Engineer: The target is a bacterial Rrf2 family transcriptional regulator: MLRFSKKSDYGLIALKHIASQGEDNVVNAREISEKYNLPPDLLAKILQSLSKSGIIKSQFGSGGGYRMAKKPSEVTLKEIVQSIDGPVHLVGCSREDTDCSIEPQCTIKQMLLNVEQKLEAFFSTITLKDI

The starting binder is a nanobody: QVQLQESGGGVVGPGGSLRLACAFSGRTDSIQDAAWFRQTPGEERDFVAAINIYIGDTSYGDFVEGRFTITRDNAKNTVNLQMNFLKPEDTADYYCAAHAFDSSGEEKIYWGQGTQVTVSS

Predicted complex (target, then binder):
């Protein structure tokens, strides 16, 4: 079953809210946490991850706050999810893990990697503006 | 939870240069922005410069007129202010500030104790 993590769900909620304020307005973490009933310490970590990825940026001088660092049409679902949860993986071993020798699964490893790449490509076509 | 220590202040003649440094310690991975402010006795603090820790975008107070440059070194947990072409009007206490999350997830502004810059004619 494919589903977003709780962190990714909350990150999408926060991003939609920040984006809805327009390019010139900032939104502080407390406003987001209170409006959507998000845990403050988890939201802080999510906002830091999104800032680190260059999706949002903080602004000094108004008691804190965040705004979009990119246009919503330029922020992909792939970027959002990877910023919060890391790369999408369907196989138990990455390409960099040479100890992944589960005999039956190795016969289908390349097919699962191909599916993984197609999922990432699809997520790259969906933007924050689309959702 | 975040501690800030300024250094690099001193006395310089008009047209001279100084480099201020702000060292962060404690919960440094929670810092989002850093800034410099300055204050003369009896006045409110004036904004000098700010930098986003992750993106590196900068902003400056109007009086800076291109004379100061704020930079960051995330590996050393420092933010620097290069001040060139100093004028007597630049004489003030200079304060470093950080916008960061505390351990409960609340946004806070943390201040250093200041470093004096004196530009004597």
């Amino acid at each position: 079953m494919l589903r977003f993590s709780k962190k990714s769900d909350y990150g999408l909620i926060a991003l939609k809210h920040i984006a809805s304020q327009g390019e010139d307005n900032v939104v502080n973490a407390r406003e987001i946490s209170e409006k959507y009933n998000l845990p403050p310490d988890l939201l802080a970590k999510i906002l830091q991850s999104l800032s680190k990825s260059g999706i949002i940026k903080s602004q000094f001088g108004s008691g804190g706050g965040y705004r979009m660092a990119k246009k919503p049409s330029e922020v992909t679902l792939k970027e959002i999810v990877q910023s919060i949860d890391g790369p999408v993986h369907l196989v138990g071993c990455s390409r960099e893990d040479t100890d992944c020798s589960i005999e039956p699964q190795c016969t289908i490893k390349q097919m699962l990697l191909n599916v993984e790449q197609k999922l990432e490509a699809f997520f790259s076509t969906i933007t924050l503006k689309d959702i | 939870q975040v501690q800030l220590q300024e250094s690099g202040g001193g006395v310089v003649g008009p047209g001279g240069s100084l480099r201020l440094a702000c060292a962060f310690s404690g919960r440094t991975d929670s810092i989002q922005d850093a800034a410099w402010f300055r204050q003369t006795p009896g006045e409110e603090r004036d904004f000098v410069a700010a930098i986003n820790i992750y993106i590196g975008d900068t902003s400056y107070g109007d009086f800076v007129e291109g004379r100061f440059t704020i930079t960051r070194d995330n590996a050393k947990n420092t933010v620097n202010l290069q001040m060139n072409f100093l004028k007597p009007e630049d004489t003030a206490d200079y304060y470093c500030a950080a916008h960061a999350f505390d351990s409960s997830g609340e946004e806070k502004i943390y201040w250093g104790q200041g470093t004096q810059v004196t530009v004597s004619s």

Where do they meet?

Analyst: Every structure here is computed, and every effect on binding is a judgement drawn from a predicted interface, not a measurement. Numbering runs sequentially along each chain, without an antibody scheme.

Target F60, on a loop, lies among binder D33, A35, F37, A97 and H99. The binder's CDR2 meets the target strand carrying K57 and S58, while CDR3 reaches the target helices bearing A29, R30, A44 and Q48.

Engineer: In CDR3, binder H99 rests against target F60, and binder F101 against target A29, A44, Q48 and Y66. What do H99W and F101D do together?

Analyst: The variant comes out far behind the start in the prediction, with no reliable placement on the target. Tryptophan may crowd the loop, and aspartate may put a charge where a ring fits, but neither mutation is isolated.

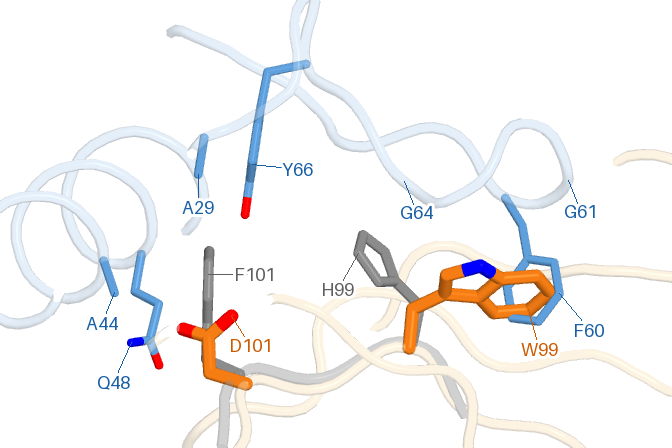
Binder H99W and F101D are laid onto the earlier pose near target A29, A44, Q48, F60 and Y66, with old side chains gray, new ones orange and target residues blue. In every panel, a dashed line is a polar contact in that particular model; the text follows the consensus of the predictions, so the two can differ.

Engineer: Binder D29 in CDR1 only grazes target Q48. What about D29E?

Analyst: The prediction puts it about level, so the start remains the running best. Glutamate keeps the charge and the same marginal contact.

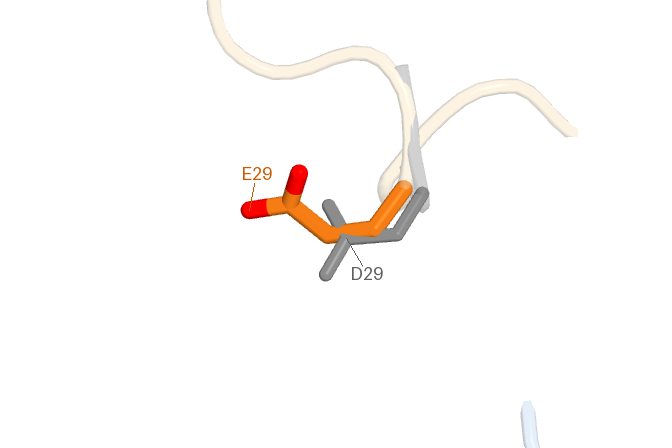
Binder D29E is shown, with no target residue close enough to draw.

Engineer: And A98V in CDR3, where the alanine brushes target F60?

Analyst: Again the prediction hardly moves, and the mutation is dropped. Valine gains no real contact with that ring.

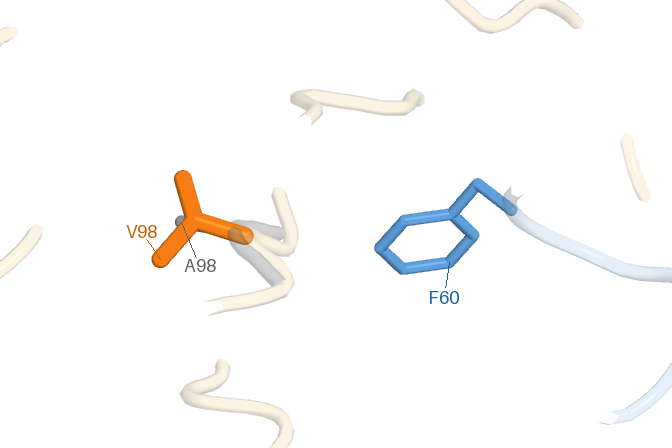
Binder A98V is shown with target F60.

Engineer: Binder H99 contacts target F60, while binder S104, also in CDR3, skims target P40 and D41. How does H99N with S104G fare?

Analyst: It comes out ahead in the prediction and becomes the running best. Binder N99 stays against target F60 and adds a hydrogen bond to the target G61 backbone. Binder G104 remains peripheral, and binder D33 gains contact with target Q59. A compact amide may suit this loop, though the glycine could also contribute.

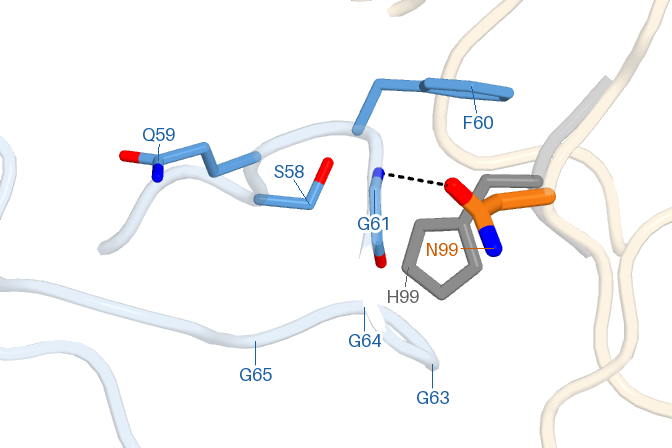
Binder H99N is shown with target S58, Q59, F60, G61, G63 and G64.

Engineer: Binder N52 in CDR2 hydrogen-bonds to the backbone and side chain of target S58. What happens with N52D?

Analyst: In the prediction it falls far behind the running best. Those bonds persist, but binder D33 loses its packing against target S58 and Q59, and binder N99 loses its bond to target G61. Repulsion between binder D52 and D33 may unsettle the interface.

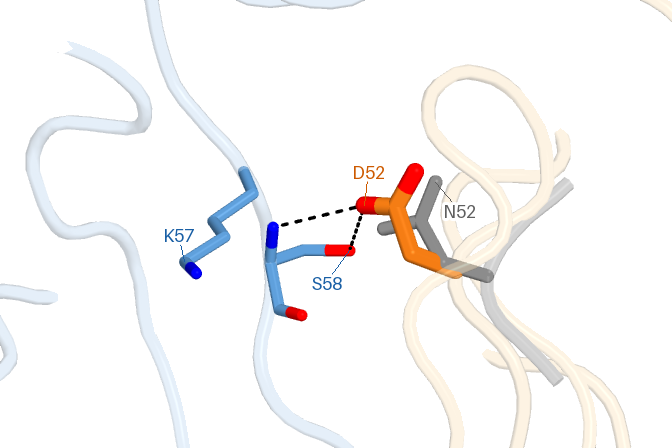
Binder N52D is shown with target K57 and S58.

Engineer: Binder D57 in CDR2 forms a salt bridge with target K57. What does D57Q do?

Analyst: That variant comes out behind in the prediction. Glutamine lies against the lysine and hydrogen-bonds to it, but a neutral amide probably cannot replace the charge attraction.

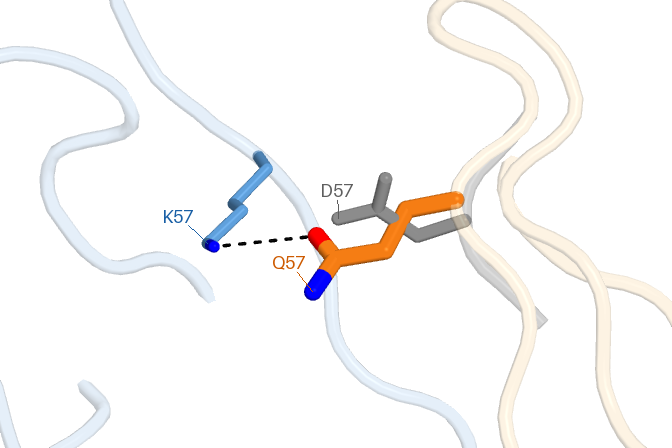
Binder D57Q is shown with target K57.

Engineer: In CDR1, binder D33 hydrogen-bonds to target S58 and lies along target S58, Q59 and F60. What about D33S?

Analyst: The prediction places it ahead, so D33S joins H99N and S104G in the running best. Serine keeps only the contact with target F60, while binder E107 gains one with target Y66. The local contacts do not explain the gain; perhaps a neutral residue is less costly to bury here.

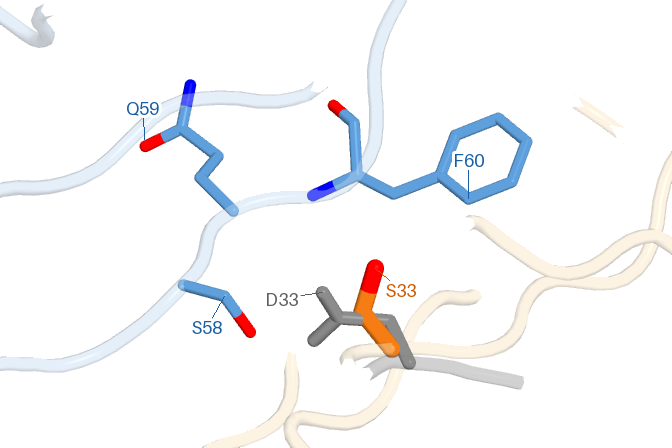
Binder D33S is shown with target S58, Q59 and F60.

Engineer: In CDR3, binder G105 just reaches target P40, D41 and A44, and binder E106 forms a salt bridge with target R30. How about G105P with E106D?

Analyst: Together they land far behind in the prediction. The salt bridge survives and proline meets target P40, but the binder's Q32 backbone and N52 each lose a hydrogen bond to target S58, and binder F101 leaves target A29. A stiffer loop or a shorter acid could be shifting the binder.

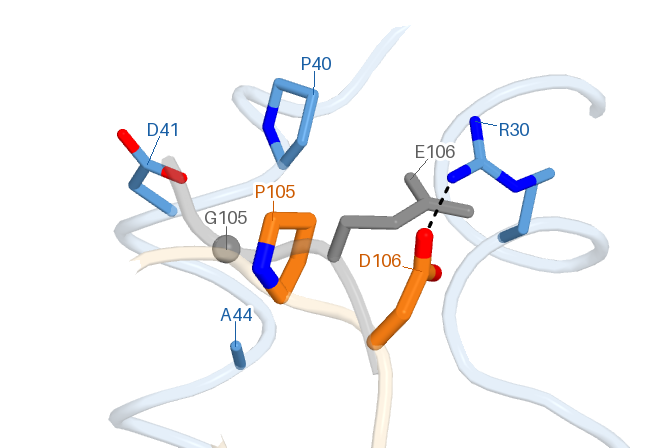
Binder G105P and E106D are shown with target R30, P40, D41 and A44.

Engineer: Binder I55 in CDR2 leans on target K57. What if I55V is paired with G105Q, at that same lightly touching glycine?

Analyst: This pair comes out behind in the prediction. Valine retains the lysine contact, and glutamine reaches target A29 and P40. Binder Q32 and F101 gain packing, yet hydrogen bonds disappear between binder Q32 and target S58 and Y66, and between binder N52 and the target S58 side chain. The added packing may not repay those losses, and either mutation could be responsible.

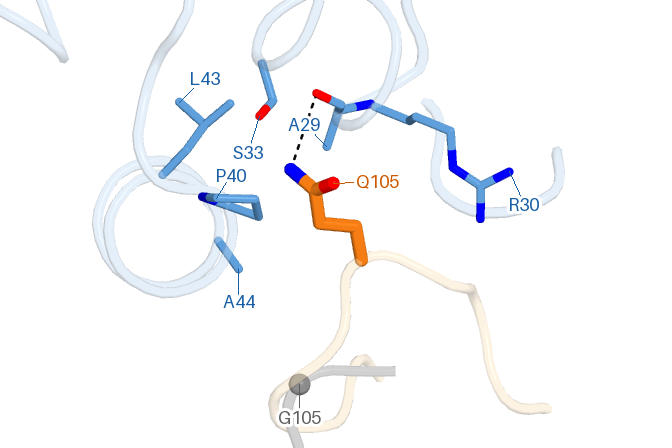
Binder G105Q is shown near target A29, R30, P40 and A44, with the old binder laid onto the new pose.

Engineer: In the running best, binder N52 still bonds to the backbone and side chain of target S58. What does N52D do here?

Analyst: It comes out ahead in the prediction and is carried forward. Binder D52 keeps the backbone bond, gives up the side-chain bond and settles against target K57. The binder Q32 backbone also loses its bond to target S58.

Only D33S separates this from the earlier N52D variant. With that acid gone, the new aspartate can plausibly benefit from the target lysine without repulsion from its own chain.

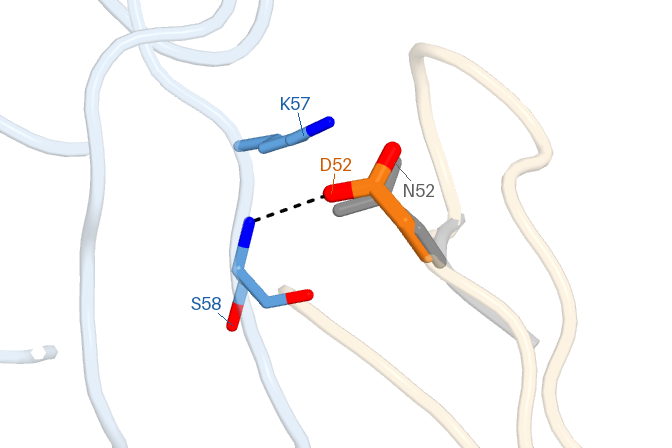
Binder N52D is shown with target K57 and S58.

Engineer: Binder Y54 in CDR2 covers target S51 and K52. What about Y54E?

Analyst: It ends up far behind in the prediction, and no dependable binding arrangement emerges. That helix surface probably favors a broad ring over a charge, despite the nearby lysine.

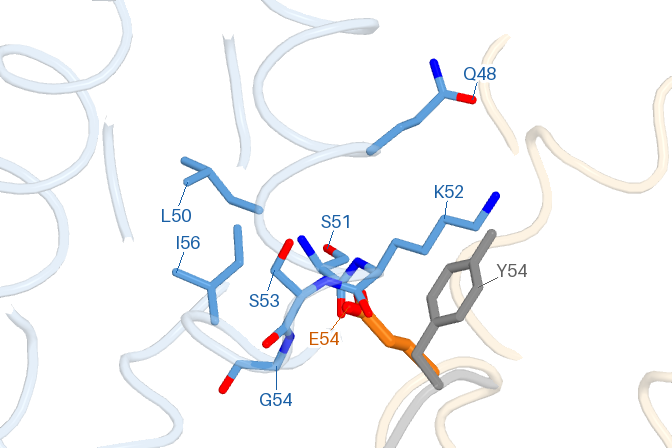
Binder Y54E is laid onto the earlier pose near target Q48, S51, K52 and G54.

Engineer: Binder D57 pairs with target K57, and binder A97 in CDR3 touches target F60. How do D57T and A97H fare?

Analyst: The prediction leaves them far behind. Threonine makes no lasting target contact. Histidine still meets target F60, now joined by binder F47 and A50, and the binder Q32 backbone regains its bond to target S58. However, binder Q32, F101 and E107 lose contacts with target S51, L47 and G63, respectively. Losing the salt bridge probably hurts, as with D57Q, and histidine's bulk may add to the cost.

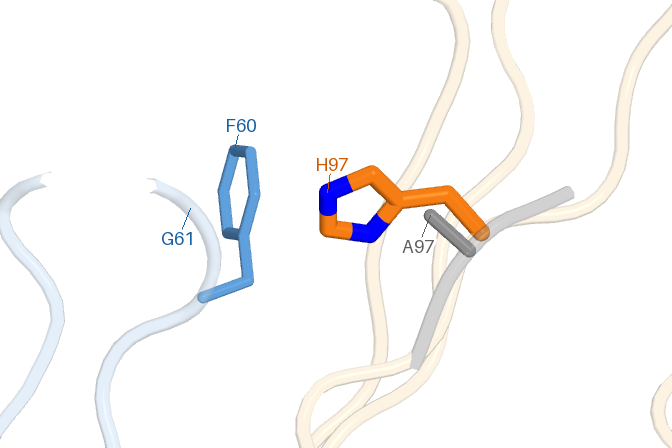
Binder A97H is shown with target F60 and G61.

Engineer: Binder N99 touches target F60 and bonds to the target G61 backbone. What does N99D do?

Analyst: The variant comes out behind in the prediction. Aspartate keeps the ring contact but lacks the bond, and binder E107 loses its packing against target G63 and G64. The added negative charge may be displacing that glutamate.

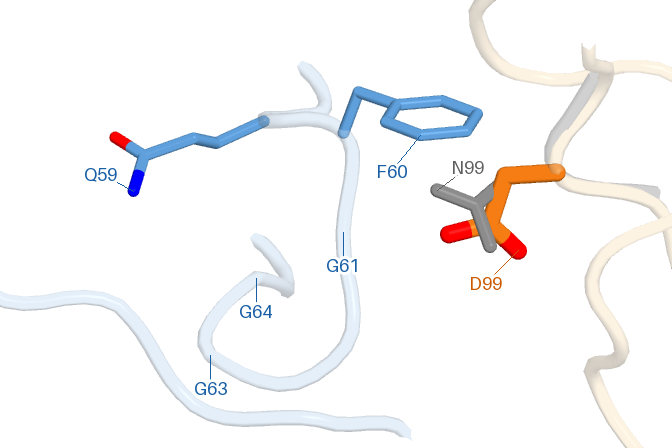
Binder N99D is shown with target Q59, F60, G61, G63 and G64.

Engineer: And A34G in CDR1, where the alanine has only a glancing contact with target F60?

Analyst: It is roughly even in the prediction, so the running best stands. Glycine has no consistent target contact, but there is little to lose.

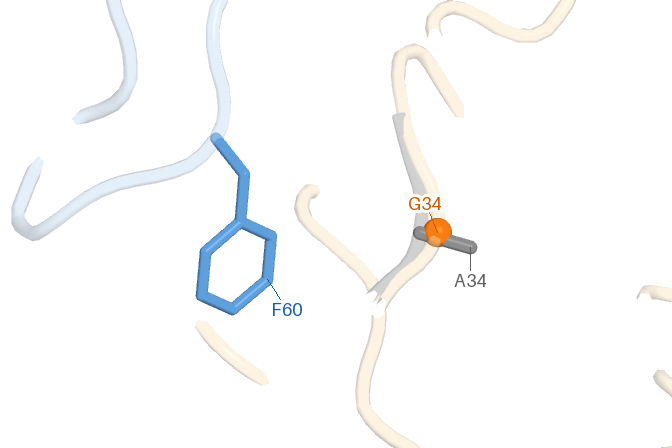
Binder A34G is shown with target F60.

Engineer: Binder S33 and N99 both contact target F60, and the asparagine bonds to target G61. What about S33A with N99D?

Analyst: The prediction puts the pair behind. Both still touch target F60, and here the bond to target G61 survives, yet binder E107 again loses its packing against target G63 and G64. Charge therefore seems a better explanation for both N99D variants than a missing bond. The effect of S33A alone is unknown.

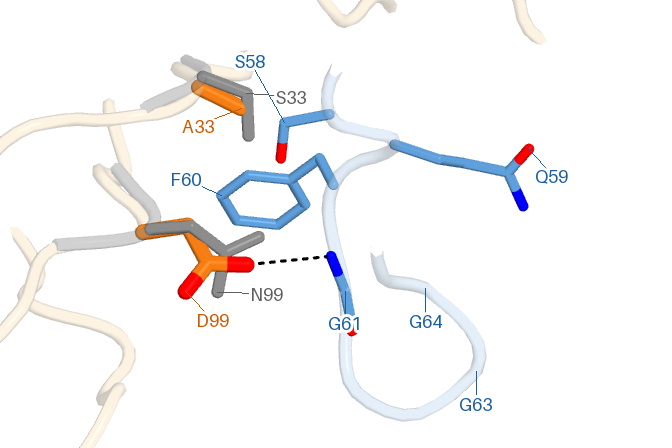
Binder S33A and N99D are shown with target S58, Q59, F60, G61, G63 and G64.

Engineer: Which design is best overall?

Analyst: The one carrying D33S, N52D, H99N and S104G comes out far ahead of the start in the prediction, with a confidently modelled interface: QVQLQESGGGVVGPGGSLRLACAFSGRTDSIQSAAWFRQTPGEERDFVAAIDIYIGDTSYGDFVEGRFTITRDNAKNTVNLQMNFLKPEDTADYYCAANAFDSGGEEKIYWGQGTQVTVSS

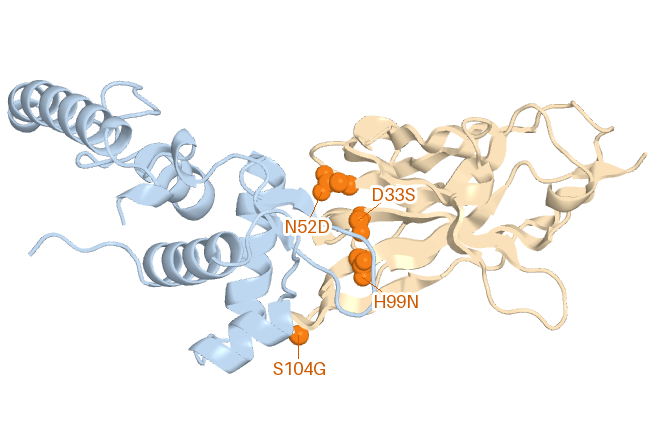
The whole final complex is shown with the target pale blue, the binder pale orange and side chains that differ from the start as orange spheres.

Engineer: What does this target want from a binder?

Analyst: The predictions favor enclosing target F60 with binder S33, A35, F37, A97, N99 and I109, with a small neutral residue at 33 and a neutral amide at 99. They favor aromatic binder Y54 and F101 against the helices, though the evidence for F101 comes from a paired mutation. Acidic binder D52 and D57 meet target K57, binder E106 pairs with target R30, and binder Q32 and E107 hydrogen-bond to target Y66.

On the binder, they disfavor aspartates at both 33 and 52, an acid at 54 or 99, and removing the charge at 57. Bulk at 97 or 99 and replacing G105 also look risky, although those appear only alongside other mutations.